# Mutations in a minibinder against a Rhodococcus thioesterase

Target, a thioesterase from Rhodococcus: MRYDPRRTSLDLYPLQRTITPLFGDTDALGHINNVSIARYFEQARVLVMEAVSSTLGGTHPFERAVLAKIEINFLAEVFYPHDIVIATGVHRIGTSSVVIGSALFQHGRCVALADSVDVGTAAEGGSQPIPEASRVAFEKFRLAYGD

Starting binder, the first reference: MKLTPETEEKIRNLAEKFKAEARELAKEMKSPGEMSLRDIRKVPDAETGELVSVGFIARILVDANGRASIEVEASANVDFELTLLD

Modelled complex:
């Protein structure tokens, strides 16, 4: 698969949250189903937005945005009832978009990766540049690729 | 190596499951956009027992009218490819 191998290291991610799966997240054999995994990545995006919002005094970093693209790589089976660490941060900041890079870990192994592209939009359509204050706030949560 | 019809059917069933999951995820998209899902599975060949590595890619596009198009591709590390459209 084509992804940066550093993305499978927990230390890359500035934001982390441990969750305990619900039984309803499973298929019949005790594995977490792919739809539930996608919802955990939704939570990863929310974690970034909440952290950024907190830096902005509670103001949401986008006036209006859409989730334009999601890429998910399922790397290994995920098992109930063991805890999952959601790890997330900012992969890239563009003029009108932010790419959120996220991973899930179980038993210290990376079991899934995701990239999500949020695009700021204008009410009349088209993209809208990220406000400068929001851009500065997103910078604080970049993935730790190093120099 | 040539896959048995039984092994090809197992791969088709996995691809159909992946497509169903992609369809469910498409419903959760609240605006137009793209989703790409990738998975790899090991499938034992019905005749030889050797593990066949099968890659699955689902591409989802939700247009401005809220209509979803879904394409699933499955390919193996042997001469086998499958495309499912929705």
């Amino acid at each position: 698969m084509r992804y940066d191998p550093r993305r499978t290291s927990l230390d890359l991610y500035p934001l982390q949250r441990t969750i305990t799966p619900l039984f309803g997240d499973t298929d019949a054999l005790g594995h977490i189903n792919n739809v539930s995994i996608a919802r955990y990545f939704e939570q990863a995006r929310v974690l970034v937005m909440e952290a950024v919002s907190s830096t902005l005094g509670g103001t949401h970093p986008f006036e209006r945005a859409v989730l334009a693209k999601i890429e998910i790589n399922f790397l290994a089976e995920v098992f109930y009832p063991h805890d999952i660490v959601i790890a997330t941060g900012v992969h890239r900041i563009g003029t009108s978009s932010v790419v959120i890079g996220s991973a899930l870990f179980q038993h210290g192994r990376c079991v899934a990766l995701a990239d999500s592209v949020d695009v700021g939009t204008a009410a009349e359509g088209g993209s809208q540049p990220i406000p400068e204050a929001s851009r500065v706030a997103f910078e604080k949560f970049r993935l730790a690729y190093g120099d | 190596m040539k896959l048995t019809p039984e092994t090809e059917e197992k791969i088709r069933n996995l691809a159909e499951k992946f497509k169903a999951e992609a369809r469910e995820l498409a419903k959760e998209m609240k605006s137009p956009g793209e989703m790409s899902l990738r998975d790899i599975r090991k499938v034992p060949d019905a005749e030889t027992g050797e593990l066949v590595s099968v890659g699955f890619i689902a591409r989802i596009l939700v247009d401005a009218n809220g209509r979803a198009s879904i394409e699933v591709e499955a390919s193996a590390n042997v001469d086998f490819e499958l495309t499912l459209l929705d």

Every structure and change in binding described here is computed, not measured.

## R38N and I40R

Q: In the binder's first strand, Arg38 forms a salt bridge with target Glu71 and backbone hydrogen bonds with Ile72 and Phe74, while binder Ile40 grazes Phe74. What do R38N and I40R do?

A: Predicted binding is improved, and this mutant becomes the reference. Asn38 keeps the backbone bonds, hydrogen-bonds to target Glu71 and Asn73, and touches Met1. Arg40 makes no lasting contact. The new polar bonds may make up for the salt bridge, but neither mutation can be credited alone.

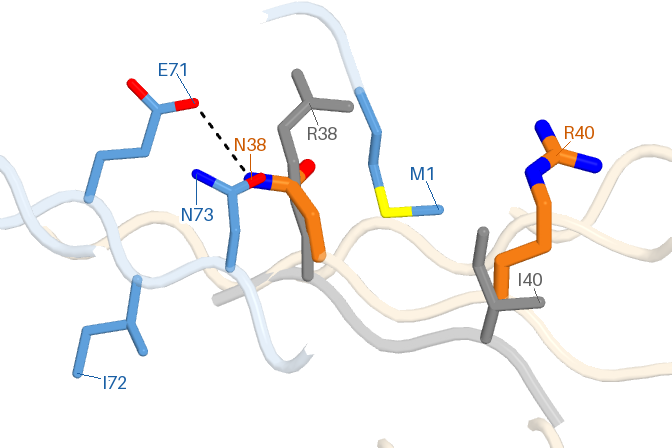
R38N and I40R, with old side chains in gray, new ones in orange, and target Met1, Glu71, Ile72 and Asn73 in blue. Only one of the repeated predictions is pictured each time, with dashes for its possible hydrogen bonds; the description keeps to bonds found in a majority of the models.

## E21L

Q: Glu21, in the binder's first helix, hydrogen-bonds to target Asn34. How does E21L fare?

A: Predicted affinity is much lower, so the reference stays. Leu21 rests against target Asn34, Val35 and Phe74, but its side chain cannot hydrogen-bond. Binder Leu25 and Glu28 also lose contact with target Val35. Nonpolar contact here seems a poor substitute for the bond to Asn34.

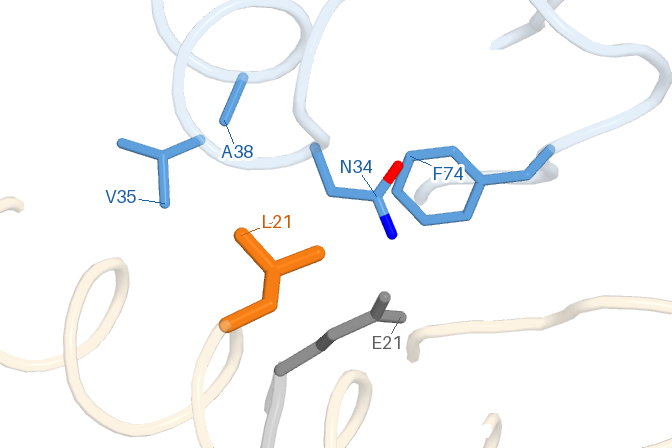
E21L beside target Asn34, Val35, Ala38 and Phe74.

## E21P, E28A and L37S

Q: Binder Glu21 bonds to target Asn34, binder Glu28 forms a salt bridge with target Arg39, and binder Leu37 lies against target Ile72 and Phe74. What follows from E21P, E28A and L37S?

A: The mutant is far less likely to bind, by the model, and is dropped. It cannot be placed reliably, so its contacts are unknown. Proline may distort the helix, alanine removes a charge and serine gives up hydrophobic surface; any could contribute.

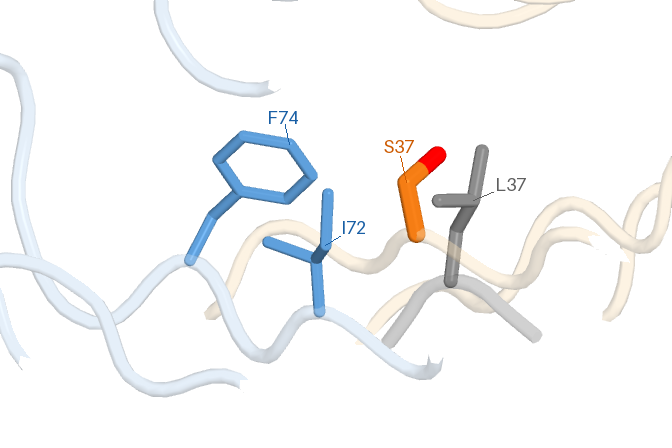
L37S with target Ile72 and Phe74.

## E34D and N38I

Q: Along the binder's strand, Glu34 pairs its backbone with target Ala68 and Ile70, and Asn38 hydrogen-bonds to target Glu71 and Asn73. Where do E34D and N38I rank together?

A: They rank far below the reference and are not kept. The backbone pairing survives, but Ile38 touches Glu71 and Asn73 without hydrogen bonds, and binder Lys30 loses its salt bridge to target Glu42. The lost polar contacts or the shorter Asp34 could be responsible.

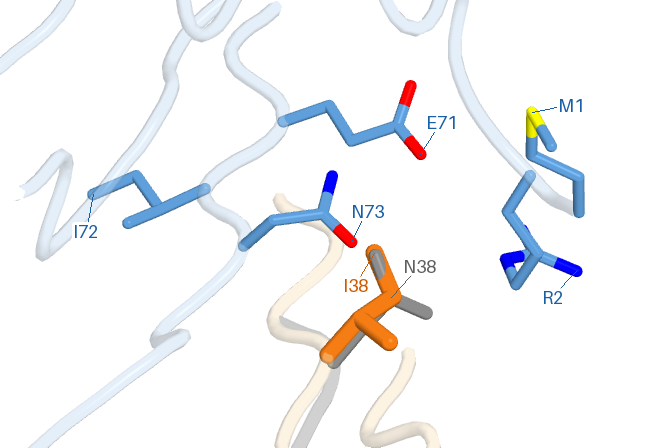
N38I among target Met1, Arg2, Glu71, Ile72 and Asn73.

## S36V, L37Y and N38S

Q: In the same strand, Ser36 touches target Glu71, Leu37 meets target Ile72 and Phe74, and Asn38 bonds to target Glu71 and Asn73. What happens with S36V, L37Y and N38S?

A: Predicted binding is reduced, and the reference stands. Val36 keeps serine's contacts, but Tyr37 loses Ile72, and Ser38 loses Glu71 while still bonding to Asn73. These losses suggest that the cost lies at position 37 or 38, though neither is isolated.

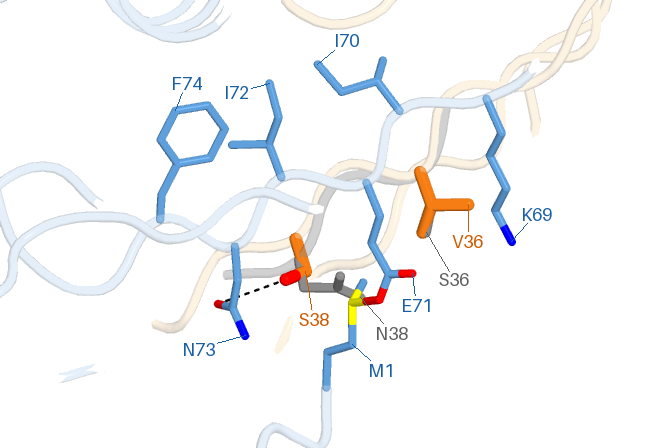
N38S and S36V alongside target Met1 and Lys69 through Phe74.

## M35Q and N38K

Q: Binder Met35 sits against target Ile70, and binder Asn38 bonds to target Glu71 and Asn73. What is the effect of M35Q with N38K?

A: Predicted affinity is far lower, and both mutations are discarded. No trustworthy arrangement of the complex emerges. Glutamine's polar amide may suit the hydrophobic Ile70 poorly, but a contribution from Lys38 cannot be excluded.

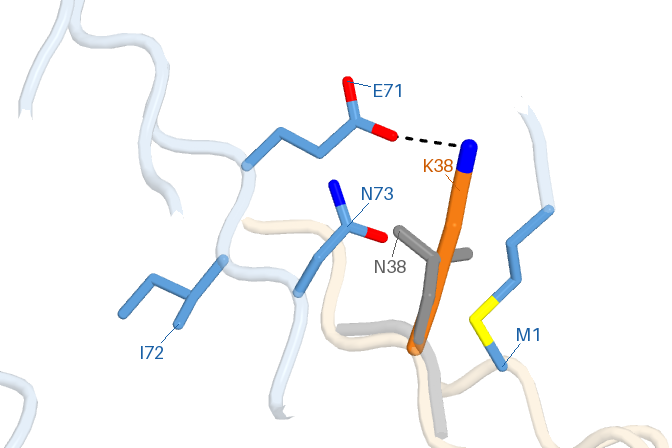
N38K with target Met1, Glu71, Ile72 and Asn73.

## E21H, M35L and S36I

Q: Binder Glu21, Met35 and Ser36 contact target Asn34, Ile70 and Glu71, respectively. How does a mutant with E21H, M35L and S36I compare?

A: Predicted binding is essentially unchanged, and the reference is retained. His21 still hydrogen-bonds to Asn34, and Leu35 still meets Ile70. Ile36 keeps its backbone bonds and touches target Lys69 as well as Glu71. Each replacement appears to do its predecessor's job, although opposing effects could be cancelling.

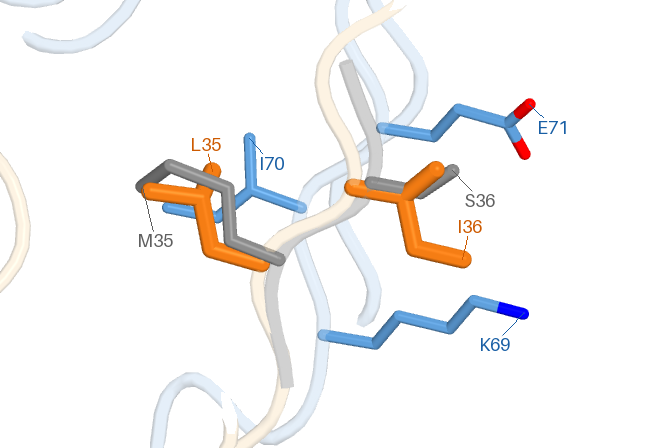
S36I and M35L next to target Lys69, Ile70 and Glu71.

## N38L and D39V

Q: Binder Asn38 hydrogen-bonds to target Glu71 and Asn73, while its neighbour Asp39 only brushes target Phe74. What comes of N38L and D39V?

A: The mutant ranks about level with the reference and does not replace it. Leu38 retains the backbone pairing and lies against Glu71 and Asn73, while Val39 settles against Phe74. The added nonpolar contact may offset the lost side-chain hydrogen bonds, or those bonds may matter little.

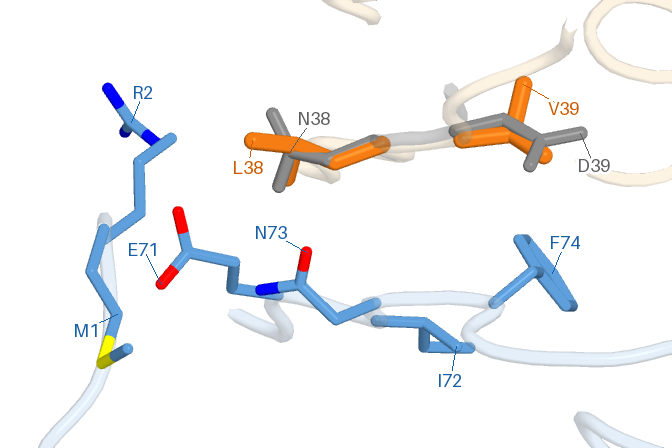
N38L and D39V near target Met1, Arg2 and Glu71 through Phe74.

## L37Y, N38S and D39V

Q: Binder Leu37 contacts target Ile72 and Phe74, binder Asn38 bonds to target Glu71 and Asn73, and binder Asp39 skims Phe74. How do L37Y, N38S and D39V fare together?

A: Predicted binding is sharply reduced, so none is kept. Tyr37 reaches both of leucine's partners and Val39 meets Phe74, but binder Ser36 and Ser38 both lack contact with Glu71. L37Y and N38S now appear in two lower-ranking mutants, casting suspicion on the pair without separating them.

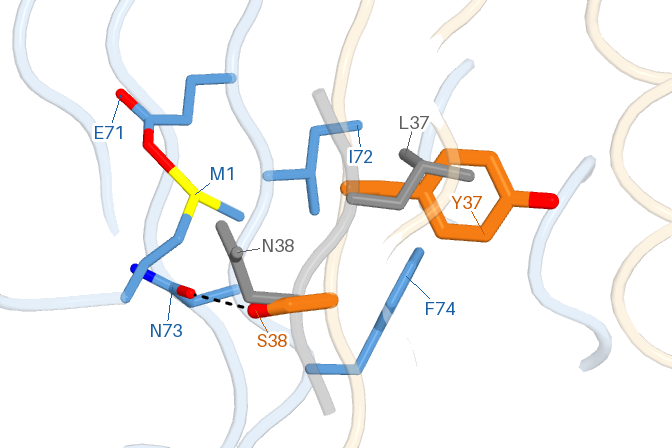
N38S and L37Y with target Met1 and Glu71 through Phe74.

## E34W, S36Y and L37W

Q: Binder Glu34 and Ser36 pair with the target backbone at Ala68, Ile70 and Ile72, and binder Leu37 touches target Ile72 and Phe74. What do E34W, S36Y and L37W do?

A: By the model, this mutant is much less likely to bind, and it is set aside. Its position on the target is too uncertain to read contacts from. Three large aromatic side chains may crowd the strand and prevent close pairing.

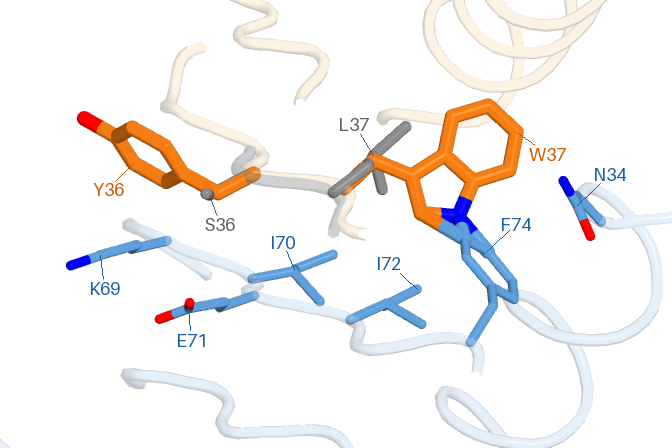
S36Y and L37W with target Asn34, Lys69 through Ile72, and Phe74.

## K30R

Q: Lys30, in a binder loop, forms a salt bridge with target Glu42. What does K30R change?

A: Predicted affinity is about the same, and Lys30 stays. Arg30 keeps the positive charge but finds no stable partner on the target. The salt bridge therefore seems to contribute little, as is common for charge pairs on flexible loops.

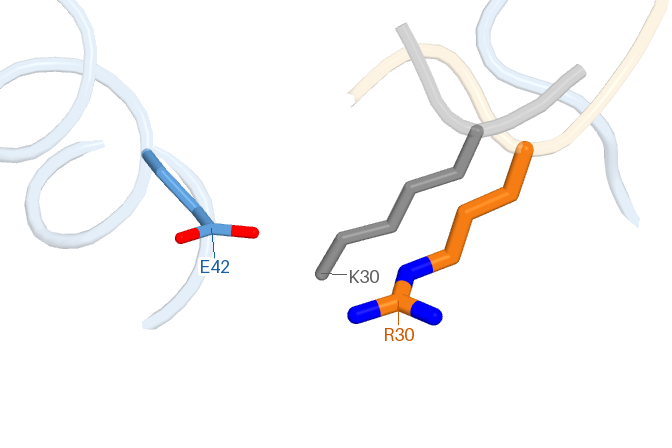
K30R and target Glu42.

## G33I

Q: Gly33, early in the binder's first strand, makes only faint contact with target Ala68. How does G33I compare?

A: Predicted affinity is higher, making this mutant the reference. Ile33 lies against target Leu67. Binder Leu25 shifts from target Val35 to Ala38, binder Glu34 gains contact with target Lys69, and the Lys30 salt bridge disappears. Isoleucine probably helps by covering hydrophobic surface that glycine cannot reach, and its branched side chain also favors a strand.

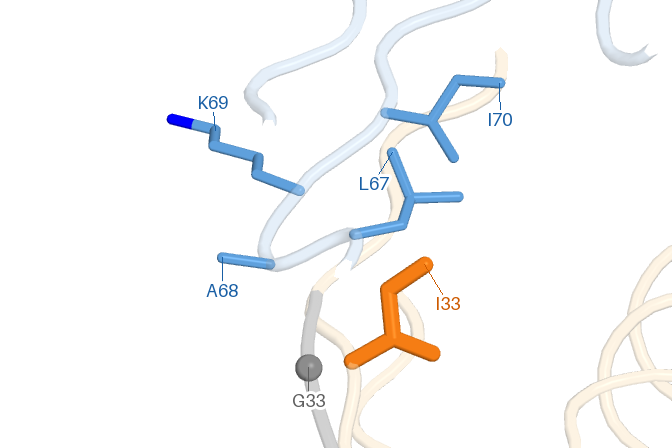
G33I beside target Leu67, Ala68, Lys69 and Ile70.

## E21D, S36V and N38R

Q: Binder Glu21 bonds to target Asn34, binder Ser36 touches target Glu71, and binder Asn38 bonds to target Glu71 and Asn73. What follows from E21D, S36V and N38R?

A: The mutant ranks higher, and all three mutations enter the reference. Asp21 and Val36 preserve the old contacts. Arg38 restores the starting salt bridge to Glu71, despite lying near the like-charged target Arg2, and binder Glu34 gains a salt bridge to target Lys69. These charge pairs and valine's preference for strands may all help, but their shares are unknown.

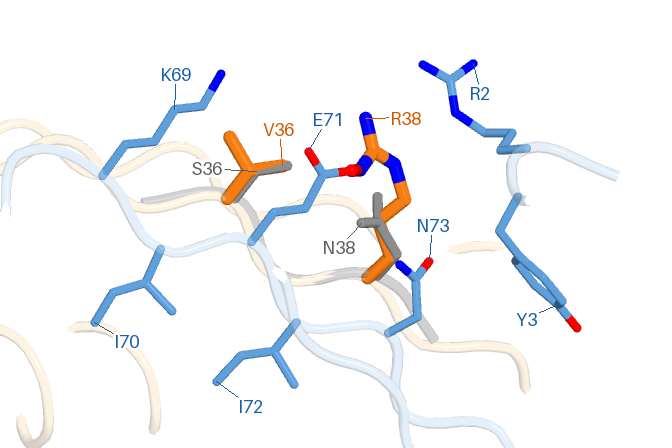
N38R and S36V with target Arg2, Tyr3 and Lys69 through Asn73.

## R38Y

Q: Binder Arg38 now pairs its charge with target Glu71 and touches Arg2 and Asn73. What is the effect of R38Y?

A: Predicted binding is greatly reduced, so Arg38 remains. Tyr38 keeps the backbone bonds and the contacts with Arg2 and Asn73, but loses Glu71 entirely. That loss is the likely cause. Charge need not be the whole explanation, since asparagine and leucine both reach Glu71 in mutants that hold up well.

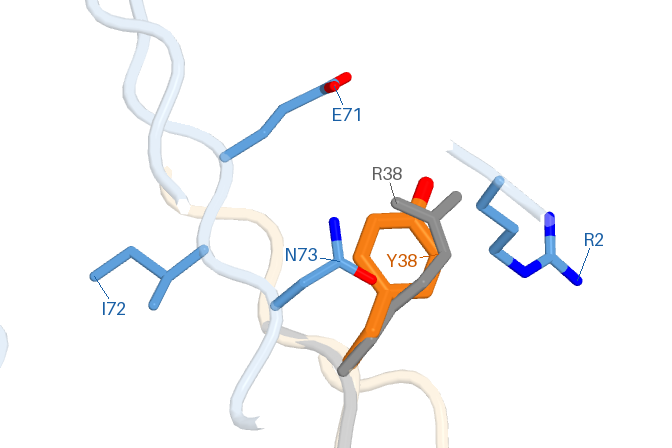
R38Y among target Arg2, Glu71, Ile72 and Asn73.

## I33D, E34W and D39V

Q: Binder Ile33 contacts target Leu67 and Ile70, and binder Asp39 touches target Phe74. Binder Glu34 has backbone bonds to target Ala68 and Ile70 and a salt bridge to Lys69. Where do I33D, E34W and D39V rank?

A: The mutant ranks far lower and is dropped. Asp33 takes over the backbone bond to Ala68 but gives up the hydrophobic contacts, and Trp34 touches Lys69 without a salt bridge. Val39 still meets Phe74, so positions 33 and 34 are the likelier causes.

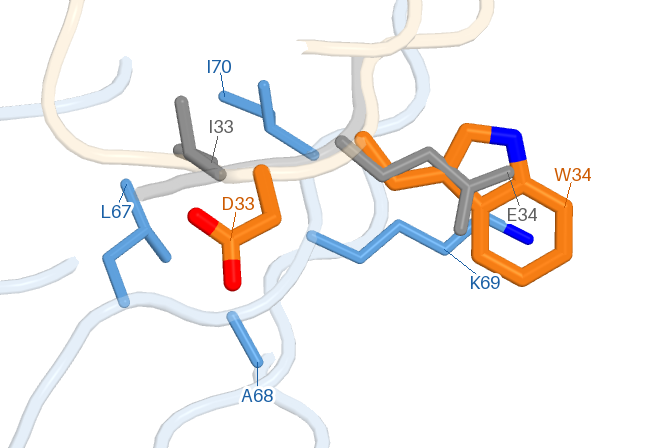
E34W and I33D alongside target Leu67 through Ile70.

## M35F and A58V

Q: Binder Met35 rests on target Ile70, whereas Ala58, in the binder's second strand, has no regular target contact. What happens with M35F and A58V?

A: Predicted affinity is much lower, leaving the reference in place. Phe35 still meets Ile70, and Val58 stays off the interface. Binder Phe18 loses target Phe74, however, and the salt bridge to target Lys69 breaks. Either larger side chain might disturb how the binder's helix and strands fit together.

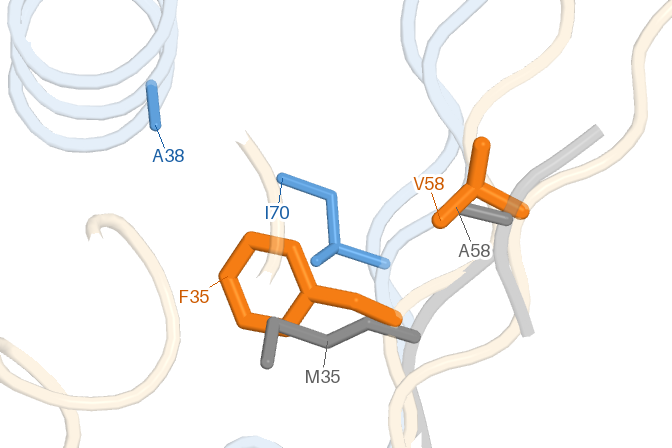
M35F and A58V with target Ala38 and Ile70.

## D21E, E24Q and I33G

Q: In the binder's helix, Asp21 bonds to target Asn34 and Glu24 grazes target Val35; in its strand, Ile33 covers target Leu67 and Ile70. How do D21E, E24Q and I33G fare?

A: The mutant is less likely to bind, by the model, and is not kept. Glu21 retains the hydrogen bond and Gln24 meets Val35, but Gly33 leaves the hydrophobic patch largely bare, and the salt bridge to target Lys69 is lost. Removing isoleucine is the probable cost, consistent with G33I on its own.

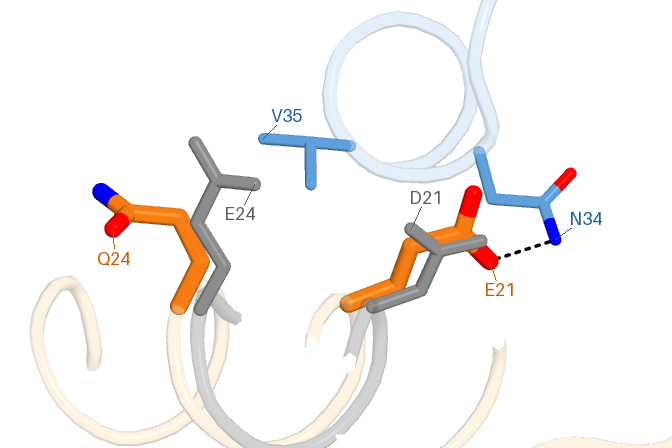
D21E and E24Q near target Asn34 and Val35.

## E24W and L37I

Q: Binder Glu24 lightly touches target Val35, and binder Leu37 sits against target Ile72. What do E24W and L37I do?

A: Predicted binding is strongly reduced, and neither mutation is adopted. Trp24 lies against Val35, while Ile37 contacts target Phe74 instead of Ile72. Isoleucine branches closer to the backbone than leucine and may fit less well, although tryptophan's bulk could also be responsible.

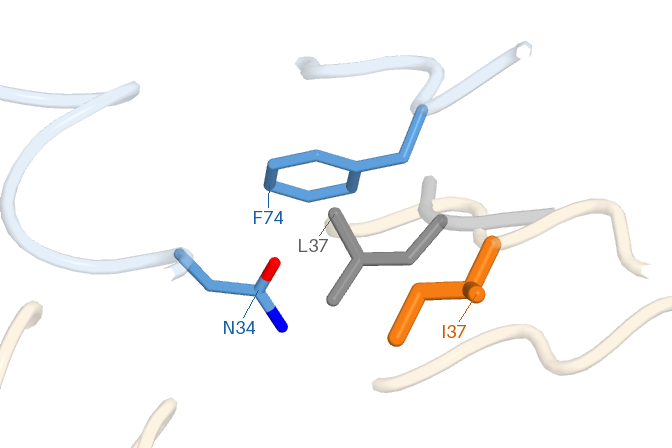
L37I with target Asn34 and Phe74, the old binder overlaid on the new pose.

## The resulting design

The best design overall carries E21D, G33I, S36V and I40R, with position 38 back at arginine. It ranks far above the start in predicted binding, and its interface is modelled with confidence.

Final sequence: MKLTPETEEKIRNLAEKFKADARELAKEMKSPIEMVLRDRRKVPDAETGELVSVGFIARILVDANGRASIEVEASANVDFELTLLD

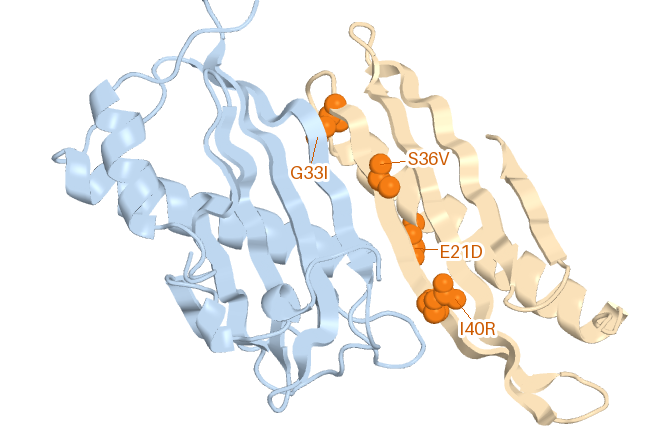
The whole final complex, with the target in pale blue, the binder in pale orange and side chains that differ from the start as orange spheres.

## What this target wants from a binder

The predictions favor a strand whose backbone, at binder positions 34, 36 and 38, pairs with target Ala68, Ile70, Ile72 and Phe74. Medium-sized hydrophobic side chains suit its nonpolar contacts: Ile33 against target Leu67 and Ile70, Met35 or perhaps leucine against Ile70, and Leu37 against Ile72. Complementary charges accompany them, with binder Glu34, Arg38 and Arg41 meeting target Lys69, Glu71 and Glu77, respectively. Position 36 accepts valine or isoleucine. On this strand, single mutations give the clearest support to Ile33 and Arg38.

In the binder's helix, the predictions favor a side chain at position 21 that can hydrogen-bond to target Asn34. Binder Phe18, Leu25 and Glu28 add contacts with target Phe74, Ala38 and Arg39, though none is tested alone.

The predictions disfavor leucine at binder position 21, glycine at 33 and tyrosine at 38. Less certainly, because the mutations come in groups, they argue against aspartate at 33, replacing Glu34 or Leu37, and polar or aromatic side chains at 35.